# Designing a nanobody against cytokinin riboside 5'-monophosphate phosphoribohydrolase

The target is cytokinin riboside 5'-monophosphate phosphoribohydrolase from Mesangiospermae.

Target sequence, possibly one domain of the protein: MARQADAFIALPGGYGTLEELLEVITWAQLGIHDKPVGLLNVDGYYNSLLSFIDKAVDEGFIAPSARHIIVSAQNAQELLSKLEV

Starting nanobody, numbered sequentially along the chain: QVQLQESGGGLVQPGGSLRLSCTASESPERILVMGWYRQISGKERELVARIFFEDGPTDYSDSVKGRFTITRDNTKNTVYLQMNSLKRGDTAVYYCNAYLGYRLRLRQIWGQGTQVTVSS

All structures and binding effects here are computed predictions, not measurements.

## The middle of CDR3 and its surroundings

What happens when R103I is made in the binder's CDR3? The design ranks lower than the start, which remains the parent. Arg103 forms a salt bridge with target Glu20, and with isoleucine the model finds no reliable binding pose. Isoleucine cannot pair with a carboxylate, so the missing charge is a likely cause.

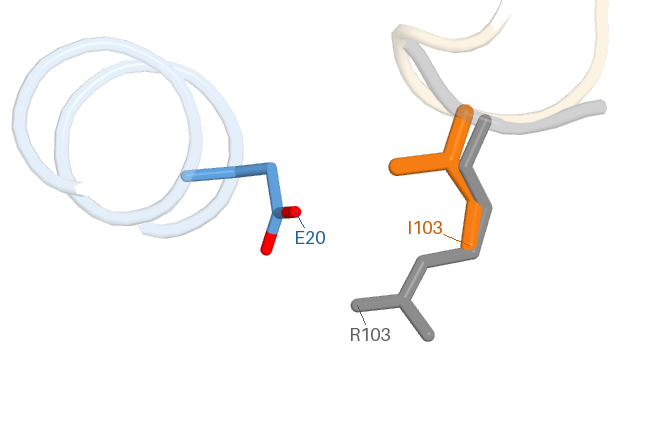
R103I beside target Glu20, with the old side chain in gray, the new one in orange and target residues in blue. Only one of the repeated predictions is pictured each time, with dashes for its possible hydrogen bonds; the text follows the consensus of the predictions, so the two can differ.

How does R107L, further along CDR3, fare? It comes out ahead in the prediction and becomes the parent. Arg107 only grazes target Gln4 and Asp6, whereas leucine rests against Gln4. The pose shifts: binder Arg30 reaches target Leu11, Arg105 meets Gln4, and Leu106 makes a backbone hydrogen bond with Ala5. Binder Arg50 and Tyr99 lose their links to target Glu84, and Tyr99 leaves Leu80. A closer fit along the target's N-terminal segment seems to outweigh those losses.

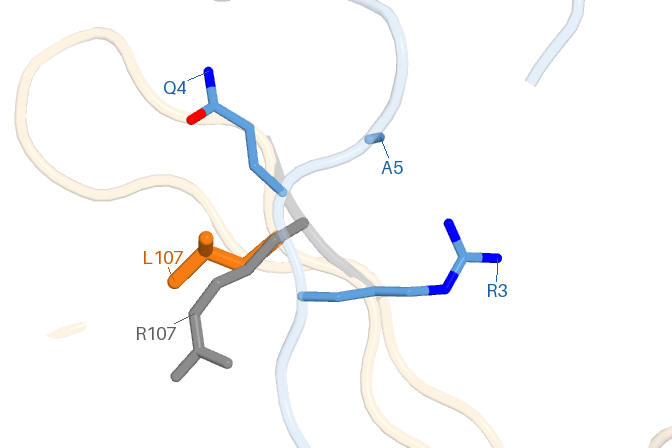
R107L near target Arg3, Gln4 and Ala5, with the old binder laid onto the new pose.

What does R30Y+R105Q+L106Y do across CDR1 and CDR3? The result ranks far lower, and the parent stays. Before the change, binder Arg30 lies against target Leu11 and Arg105 against Gln4, while Leu106 sits among Ala5, Ala7, Ile9, Leu80 and Val85. Afterward, no pose is credible. A large, polar-tipped tyrosine may suit that hydrophobic cluster poorly, but this round cannot separate the replacements.

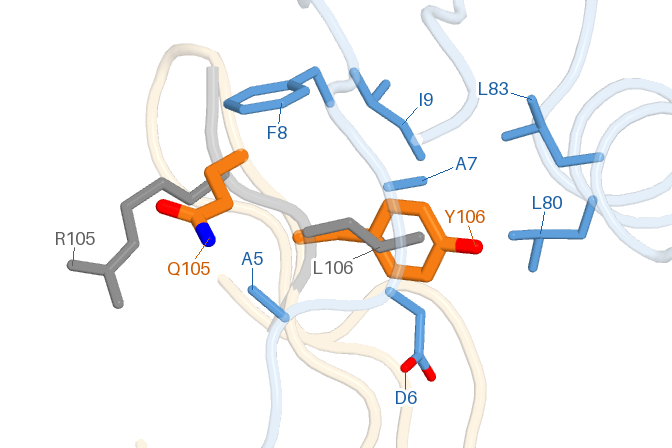
L106Y and R105Q with target Ala5 through Ile9, Leu80 and Leu83.

What follows from L104G in CDR3? The glycine design falls behind in the prediction and is dropped. Binder Leu104 hydrogen-bonds through its backbone to target Ile9 and presses its side chain against Ala10, Thr17, Glu20 and Leu21. Glycine keeps the bond but loses the packing, and a new contact between binder Arg105 and target Phe8 does not compensate. The side chain appears to matter in its own right.

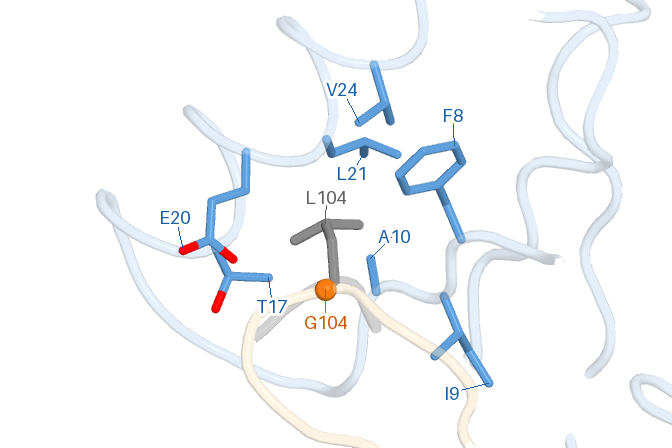
L104G among target Phe8, Ile9, Ala10, Thr17, Glu20, Leu21 and Val24.

Where does L104Q+Q108F+I109L, all in CDR3, land? It ranks far below the parent, which is kept. Besides Leu104 in its pocket, the round alters binder Gln108, whose backbone bonds to target Arg3, and Ile109, which touches Met1 and Ala2. The model cannot place the variant with confidence. A polar amide in the largely nonpolar site at 104 is a plausible problem, though either other replacement could contribute.

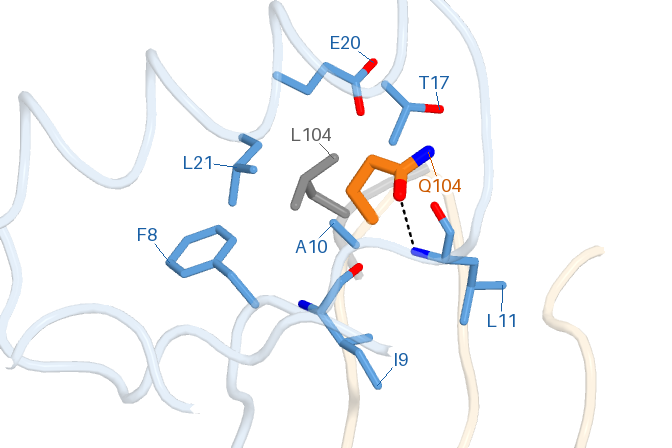
L104Q with target Phe8 through Leu11, Thr17, Glu20 and Leu21.

What is the effect of F52P+R103Y+L106T, in CDR2 and CDR3? This combination comes out far behind in the prediction and is discarded. It removes binder Phe52's ring from target Ala76 and Gln77, takes away the charge that pairs with Glu20, and puts a smaller, polar threonine in Leu106's hydrophobic site. No dependable pose remains. Losing Arg103 was costly on its own earlier, but its share here is unknown.

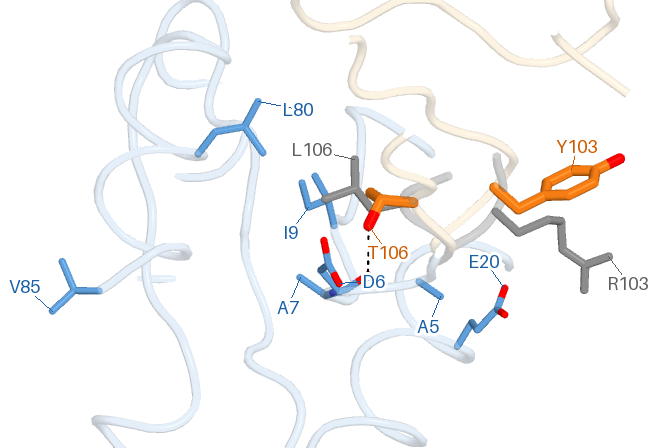
L106T and R103Y with target Ala5, Asp6, Ala7, Ile9, Glu20, Leu80 and Val85.

## The far end of CDR3, and CDR2

How does the binder respond to L107E? It ranks far lower, so leucine stays. Glutamate gives up the packing against target Gln4 and only skims Asp6, whose like charge may repel it. The pose shifts, restoring the links from binder Arg50 and Tyr99 to target Glu84, while Arg105 leaves Gln4 and Leu106 loses its hold on Ala5. This largely reverses the trade seen with R107L, suggesting that the N-terminal contacts are worth more.

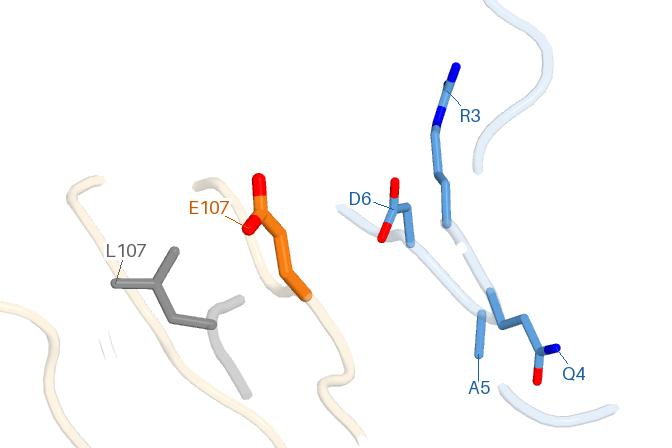
L107E beside target Arg3, Gln4, Ala5 and Asp6.

What about Q108E, one position along? The prediction puts it ahead, and it is carried forward as the parent. Glutamate retains the backbone hydrogen bond to target Arg3 and adds both packing and a salt bridge with that residue. Elsewhere, binder Glu54 meets target Val42 and Leu104 meets Phe8. Glutamine and glutamate are nearly the same shape, so charge pairing is the likeliest explanation.

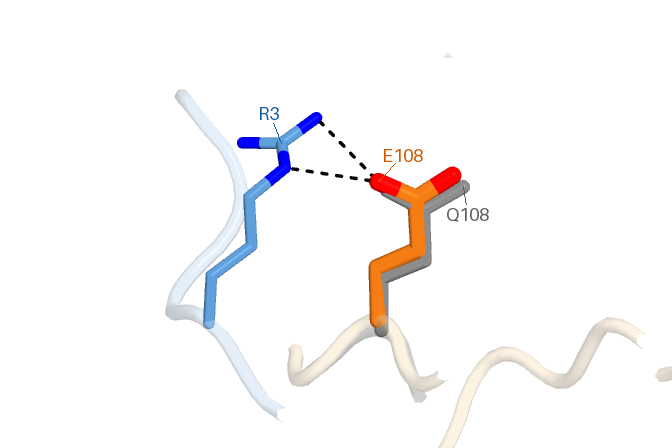
Q108E next to target Arg3.

What does L107W do to this parent? The design ranks lower, and leucine is retained. Tryptophan covers target Arg3 as well as Gln4, and binder Gln1 reaches Ala2. Target Phe8 loses binder Leu104 but gains Arg105. The larger ring may nudge the loop out of its favored position, although the contacts do not clearly explain the drop.

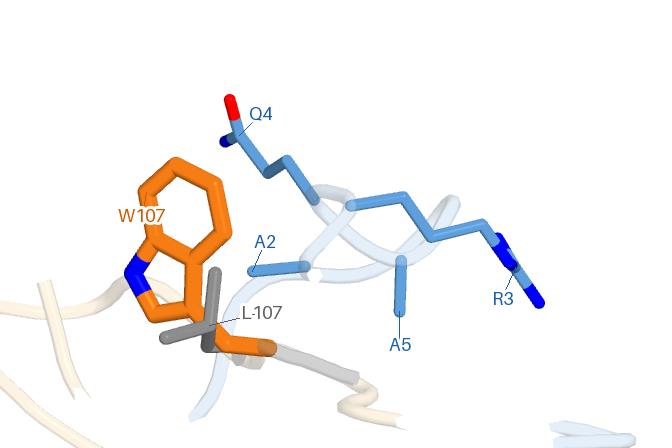
L107W against target Ala2, Arg3, Gln4 and Ala5.

How does D55S in CDR2 compare? It comes out behind in the prediction and is not kept. Aspartate and serine both make only glancing contact with target Asn75, and the one loss is distant, between binder Leu104 and target Phe8. An indirect effect on loop shape is possible, but the local contacts offer no explanation.

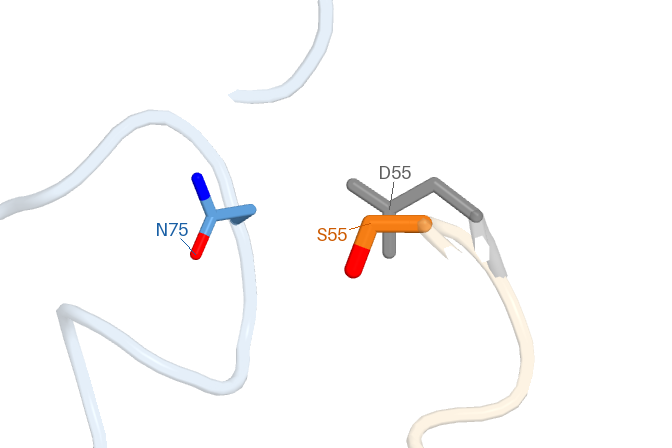
D55S near target Asn75.

What comes of L106F in CDR3? It ranks far lower than the parent, and leucine stays. Phenylalanine keeps leucine's contacts with target Ala5, Ala7, Ile9, Leu80 and Val85, adding Phe8 and a hydrogen bond to Gln4. Binder Leu32, Phe52 and Tyr99 also gain contacts. However, binder Leu104 loses its backbone hydrogen bond to target Ile9. The ring may be too bulky for the loop to lie properly along the target strand, a cost that extra touching surface would not repay.

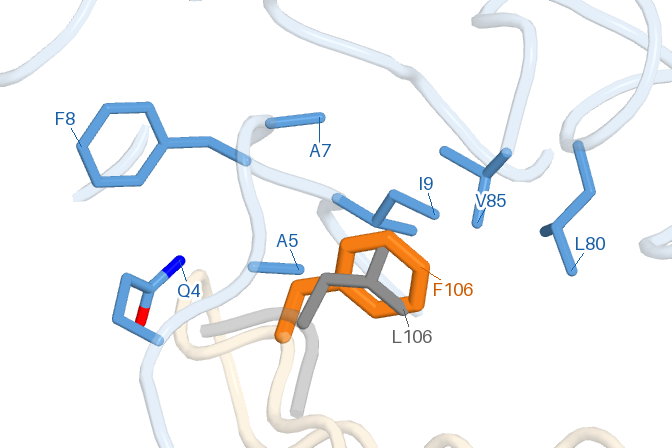
L106F among target Gln4, Ala5, Ala7, Phe8, Ile9, Leu80 and Val85.

How does F52G+P57L+L107W, spanning CDR2 and CDR3, turn out? It ranks higher, and all three replacements pass into the new parent. Gly52 gives up phenylalanine's packing against target Ala76 and Gln77, and binder Val33 now contacts both. Where Pro57 only brushed Gln77, leucine lies against Asn75 and makes a backbone hydrogen bond to Gln77. Trp107 covers target Arg3 and Gln4, and binder Leu32 reaches Leu11. Binder Glu54 leaves Val42, Asp59 loses its bond to Gln77, and Arg103 keeps its salt bridge to Glu20 but loses packing there.

Since L107W alone ranked lower, the gain probably depends on the CDR2 changes, perhaps because they let the binder settle differently against the target helix. Their separate roles are untested.

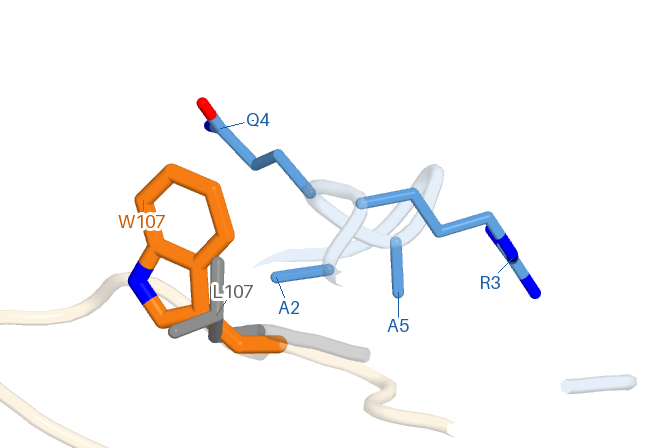
L107W with target Ala2, Arg3, Gln4 and Ala5.

## Facing the target's N-terminus and Leu11

What does I109T change, at the end of CDR3? The prediction stays about level, and the parent is unchanged. Both side chains rest against target Ala2. Threonine shares isoleucine's branching near the backbone, which may be enough for this modest contact.

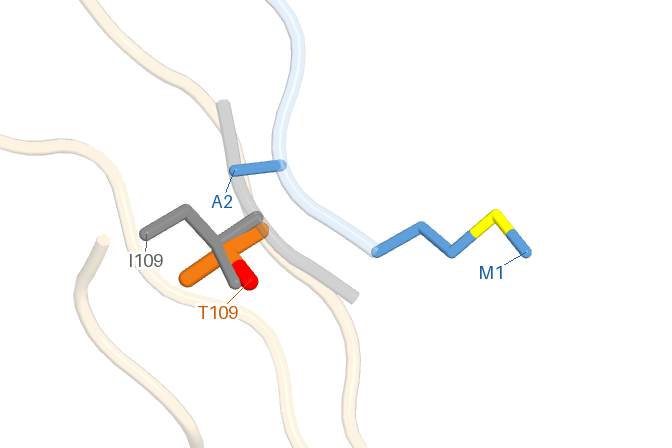
I109T beside target Met1 and Ala2.

And R30T, in CDR1? It ranks about the same, so the parent keeps arginine. Threonine touches target Leu11 just as arginine does. Because leucine offers no partner for a charge, the contact probably relies on carbon atoms that either residue can supply.

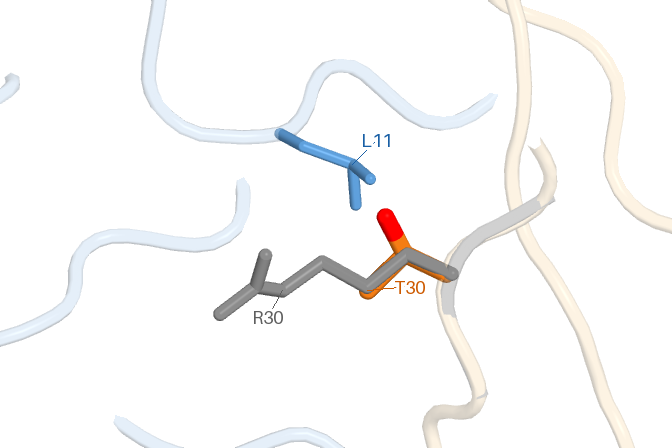
R30T next to target Leu11.

Where does G101A, in CDR3, leave the design? It roughly ties with the parent and is not adopted. Glycine sits just at the edge of target Ile9 and Leu11, and the added methyl group reaches Leu11. Binder Leu32 loses that same partner, while Leu104 exchanges target Phe8 for Ile9. The contacts seem to be redistributed without net benefit.

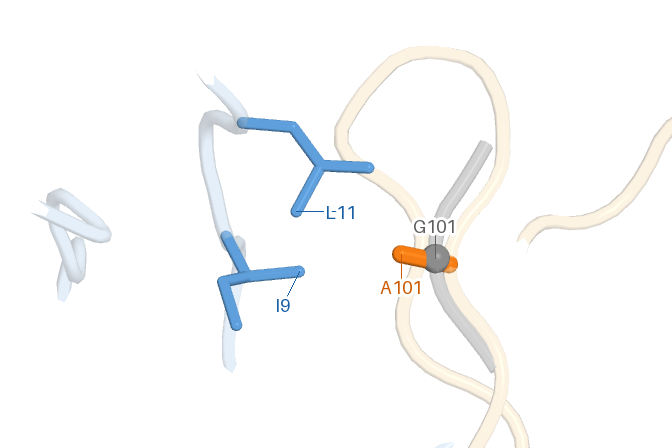
G101A near target Ile9 and Leu11.

What happens with W107R, which restores the starting residue? The design slips behind in the prediction, and tryptophan stays. The ring's packing against target Arg3 and Gln4 gives way to faint contact along Ala2 to Ala5, although binder Arg103 regains packing with Glu20. As at the start, arginine sits loosely here, perhaps because it is flexible and shares target Arg3's charge.

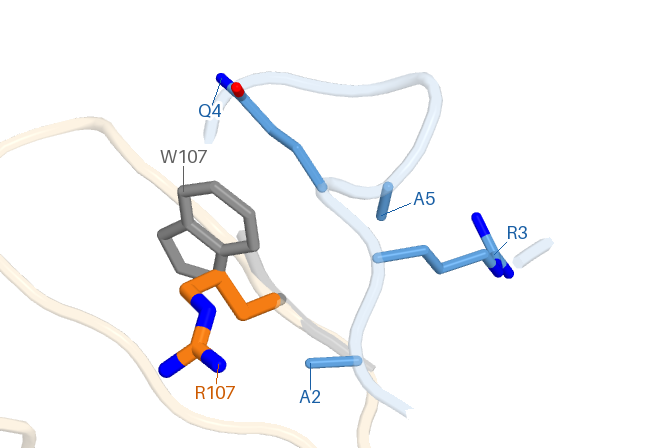
W107R with target Ala2, Arg3, Gln4 and Ala5.

## The Leu21 and Leu80 patches

How does L32Y+Y99S+L104K, in CDR1 and CDR3, perform? It ranks far lower and is set aside. In the parent, binder Leu32 touches target Leu11, Tyr99 lies against Leu80 and Val85, and Leu104 occupies the site formed by Phe8, Ala10, Glu20 and Leu21. The variant has no trustworthy pose. Serine removes a broad ring, and lysine brings charge into a mostly hydrophobic site, albeit near Glu20. Either could be responsible, as could the tyrosine.

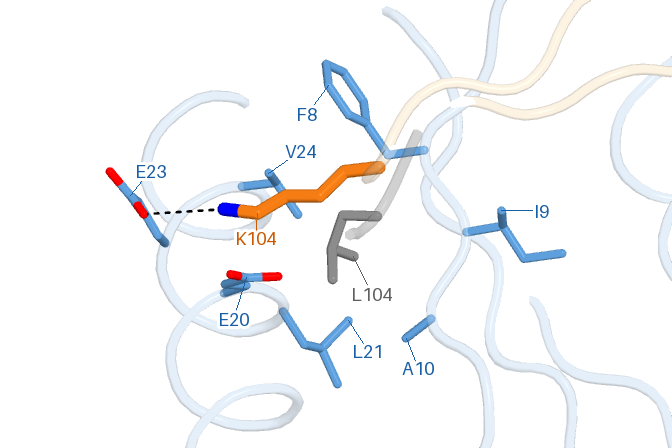
L104K among target Phe8, Ile9, Ala10, Glu20, Leu21, Glu23 and Val24.

What do the CDR3 replacements Y99F+G101P+E108D produce? The design comes out far behind in the prediction, leaving the parent in place. Locally, little is lost: Phe99 still meets target Leu80 and Val85, Pro101 reaches Leu11, and Asp108 keeps the interactions with Arg3. Binder Arg105 and Leu106 even gain hydrogen bonds. But binder Arg103 loses its salt bridge to target Glu20, Arg50 its bond to Gln77, and Leu104 its contact with Phe8. Proline's rigidity or aspartate's shorter reach might distort the loop, though neither is tested alone.

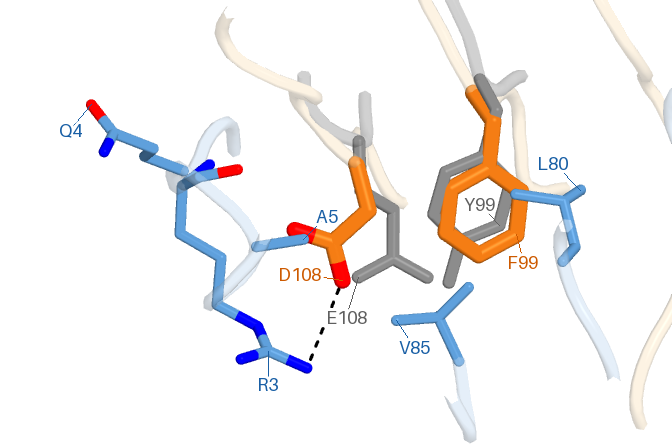
E108D and Y99F with target Arg3, Gln4, Ala5, Leu80 and Val85.

What results from R50H+D59S+L104F, in CDR2 and CDR3? The variant ranks far below the parent, which is retained. His50 loses arginine's hydrogen bond to target Gln77, and Ser59 remains as marginal there as aspartate. Phe104 keeps the backbone bond to target Ile9 and trades Phe8 for packing with Ile9 and Thr17. Binder Arg105 gains Gln4, but Leu32 leaves Leu11 and Arg103 loses its salt bridge to Glu20. The larger ring may displace its neighbor, although the CDR2 changes could also explain the fall.

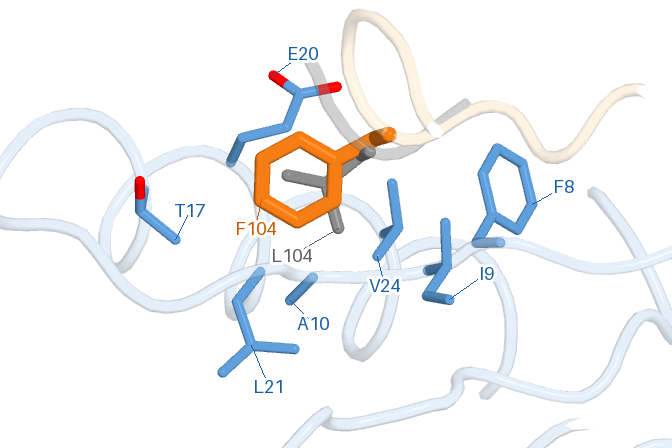
L104F among target Phe8, Ile9, Ala10, Thr17, Glu20, Leu21 and Val24.

## What this target wants from a binder

The best design carries F52G+P57L+R107W+Q108E relative to the start. It ranks far higher than the starting nanobody, and its interface is predicted with confidence.

Its sequence is: QVQLQESGGGLVQPGGSLRLSCTASESPERILVMGWYRQISGKERELVARIGFEDGLTDYSDSVKGRFTITRDNTKNTVYLQMNSLKRGDTAVYYCNAYLGYRLRLWEIWGQGTQVTVSS

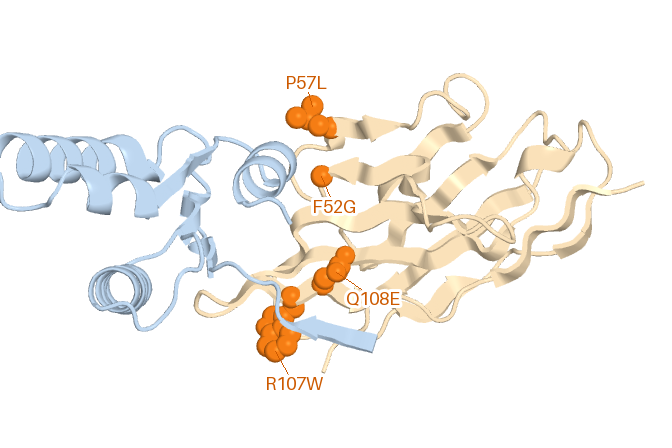
The final complex, with the target in pale blue, the binder in pale orange and side chains that differ from the start as orange spheres.

The predictions favor a CDR3 that runs along the target's N-terminal segment, with backbone hydrogen bonds from binder Leu104, Leu106 and Glu108 to target Ile9, Ala5 and Arg3. Framework Trp110 extends this pairing to Met1. Two complementary charges accompany it: binder Arg103 for target Glu20, and Glu108 for Arg3.

Leucine is preferred at binder 104, facing target Phe8, Ala10 and Leu21, and at 106, facing Ile9, Leu80 and Val85. Position 107 favors an uncharged, hydrophobic side chain against Gln4: leucine with the original CDR2, while tryptophan serves alongside Gly52 and Leu57. In that arrangement, binder Val33, Arg50, Leu57 and Tyr99 hold the target's C-terminal region. Asp55 is also preferred over serine, for unclear reasons. Threonine is tolerated at 30 or 109, as is alanine at 101.

The predictions disfavor removing Arg103's charge, emptying the site at 104, putting an aromatic ring at 106, or placing a charge, especially a negative one, at 107. They also warn against adding contacts at the expense of the backbone bond to target Ile9 or the salt bridge to Glu20.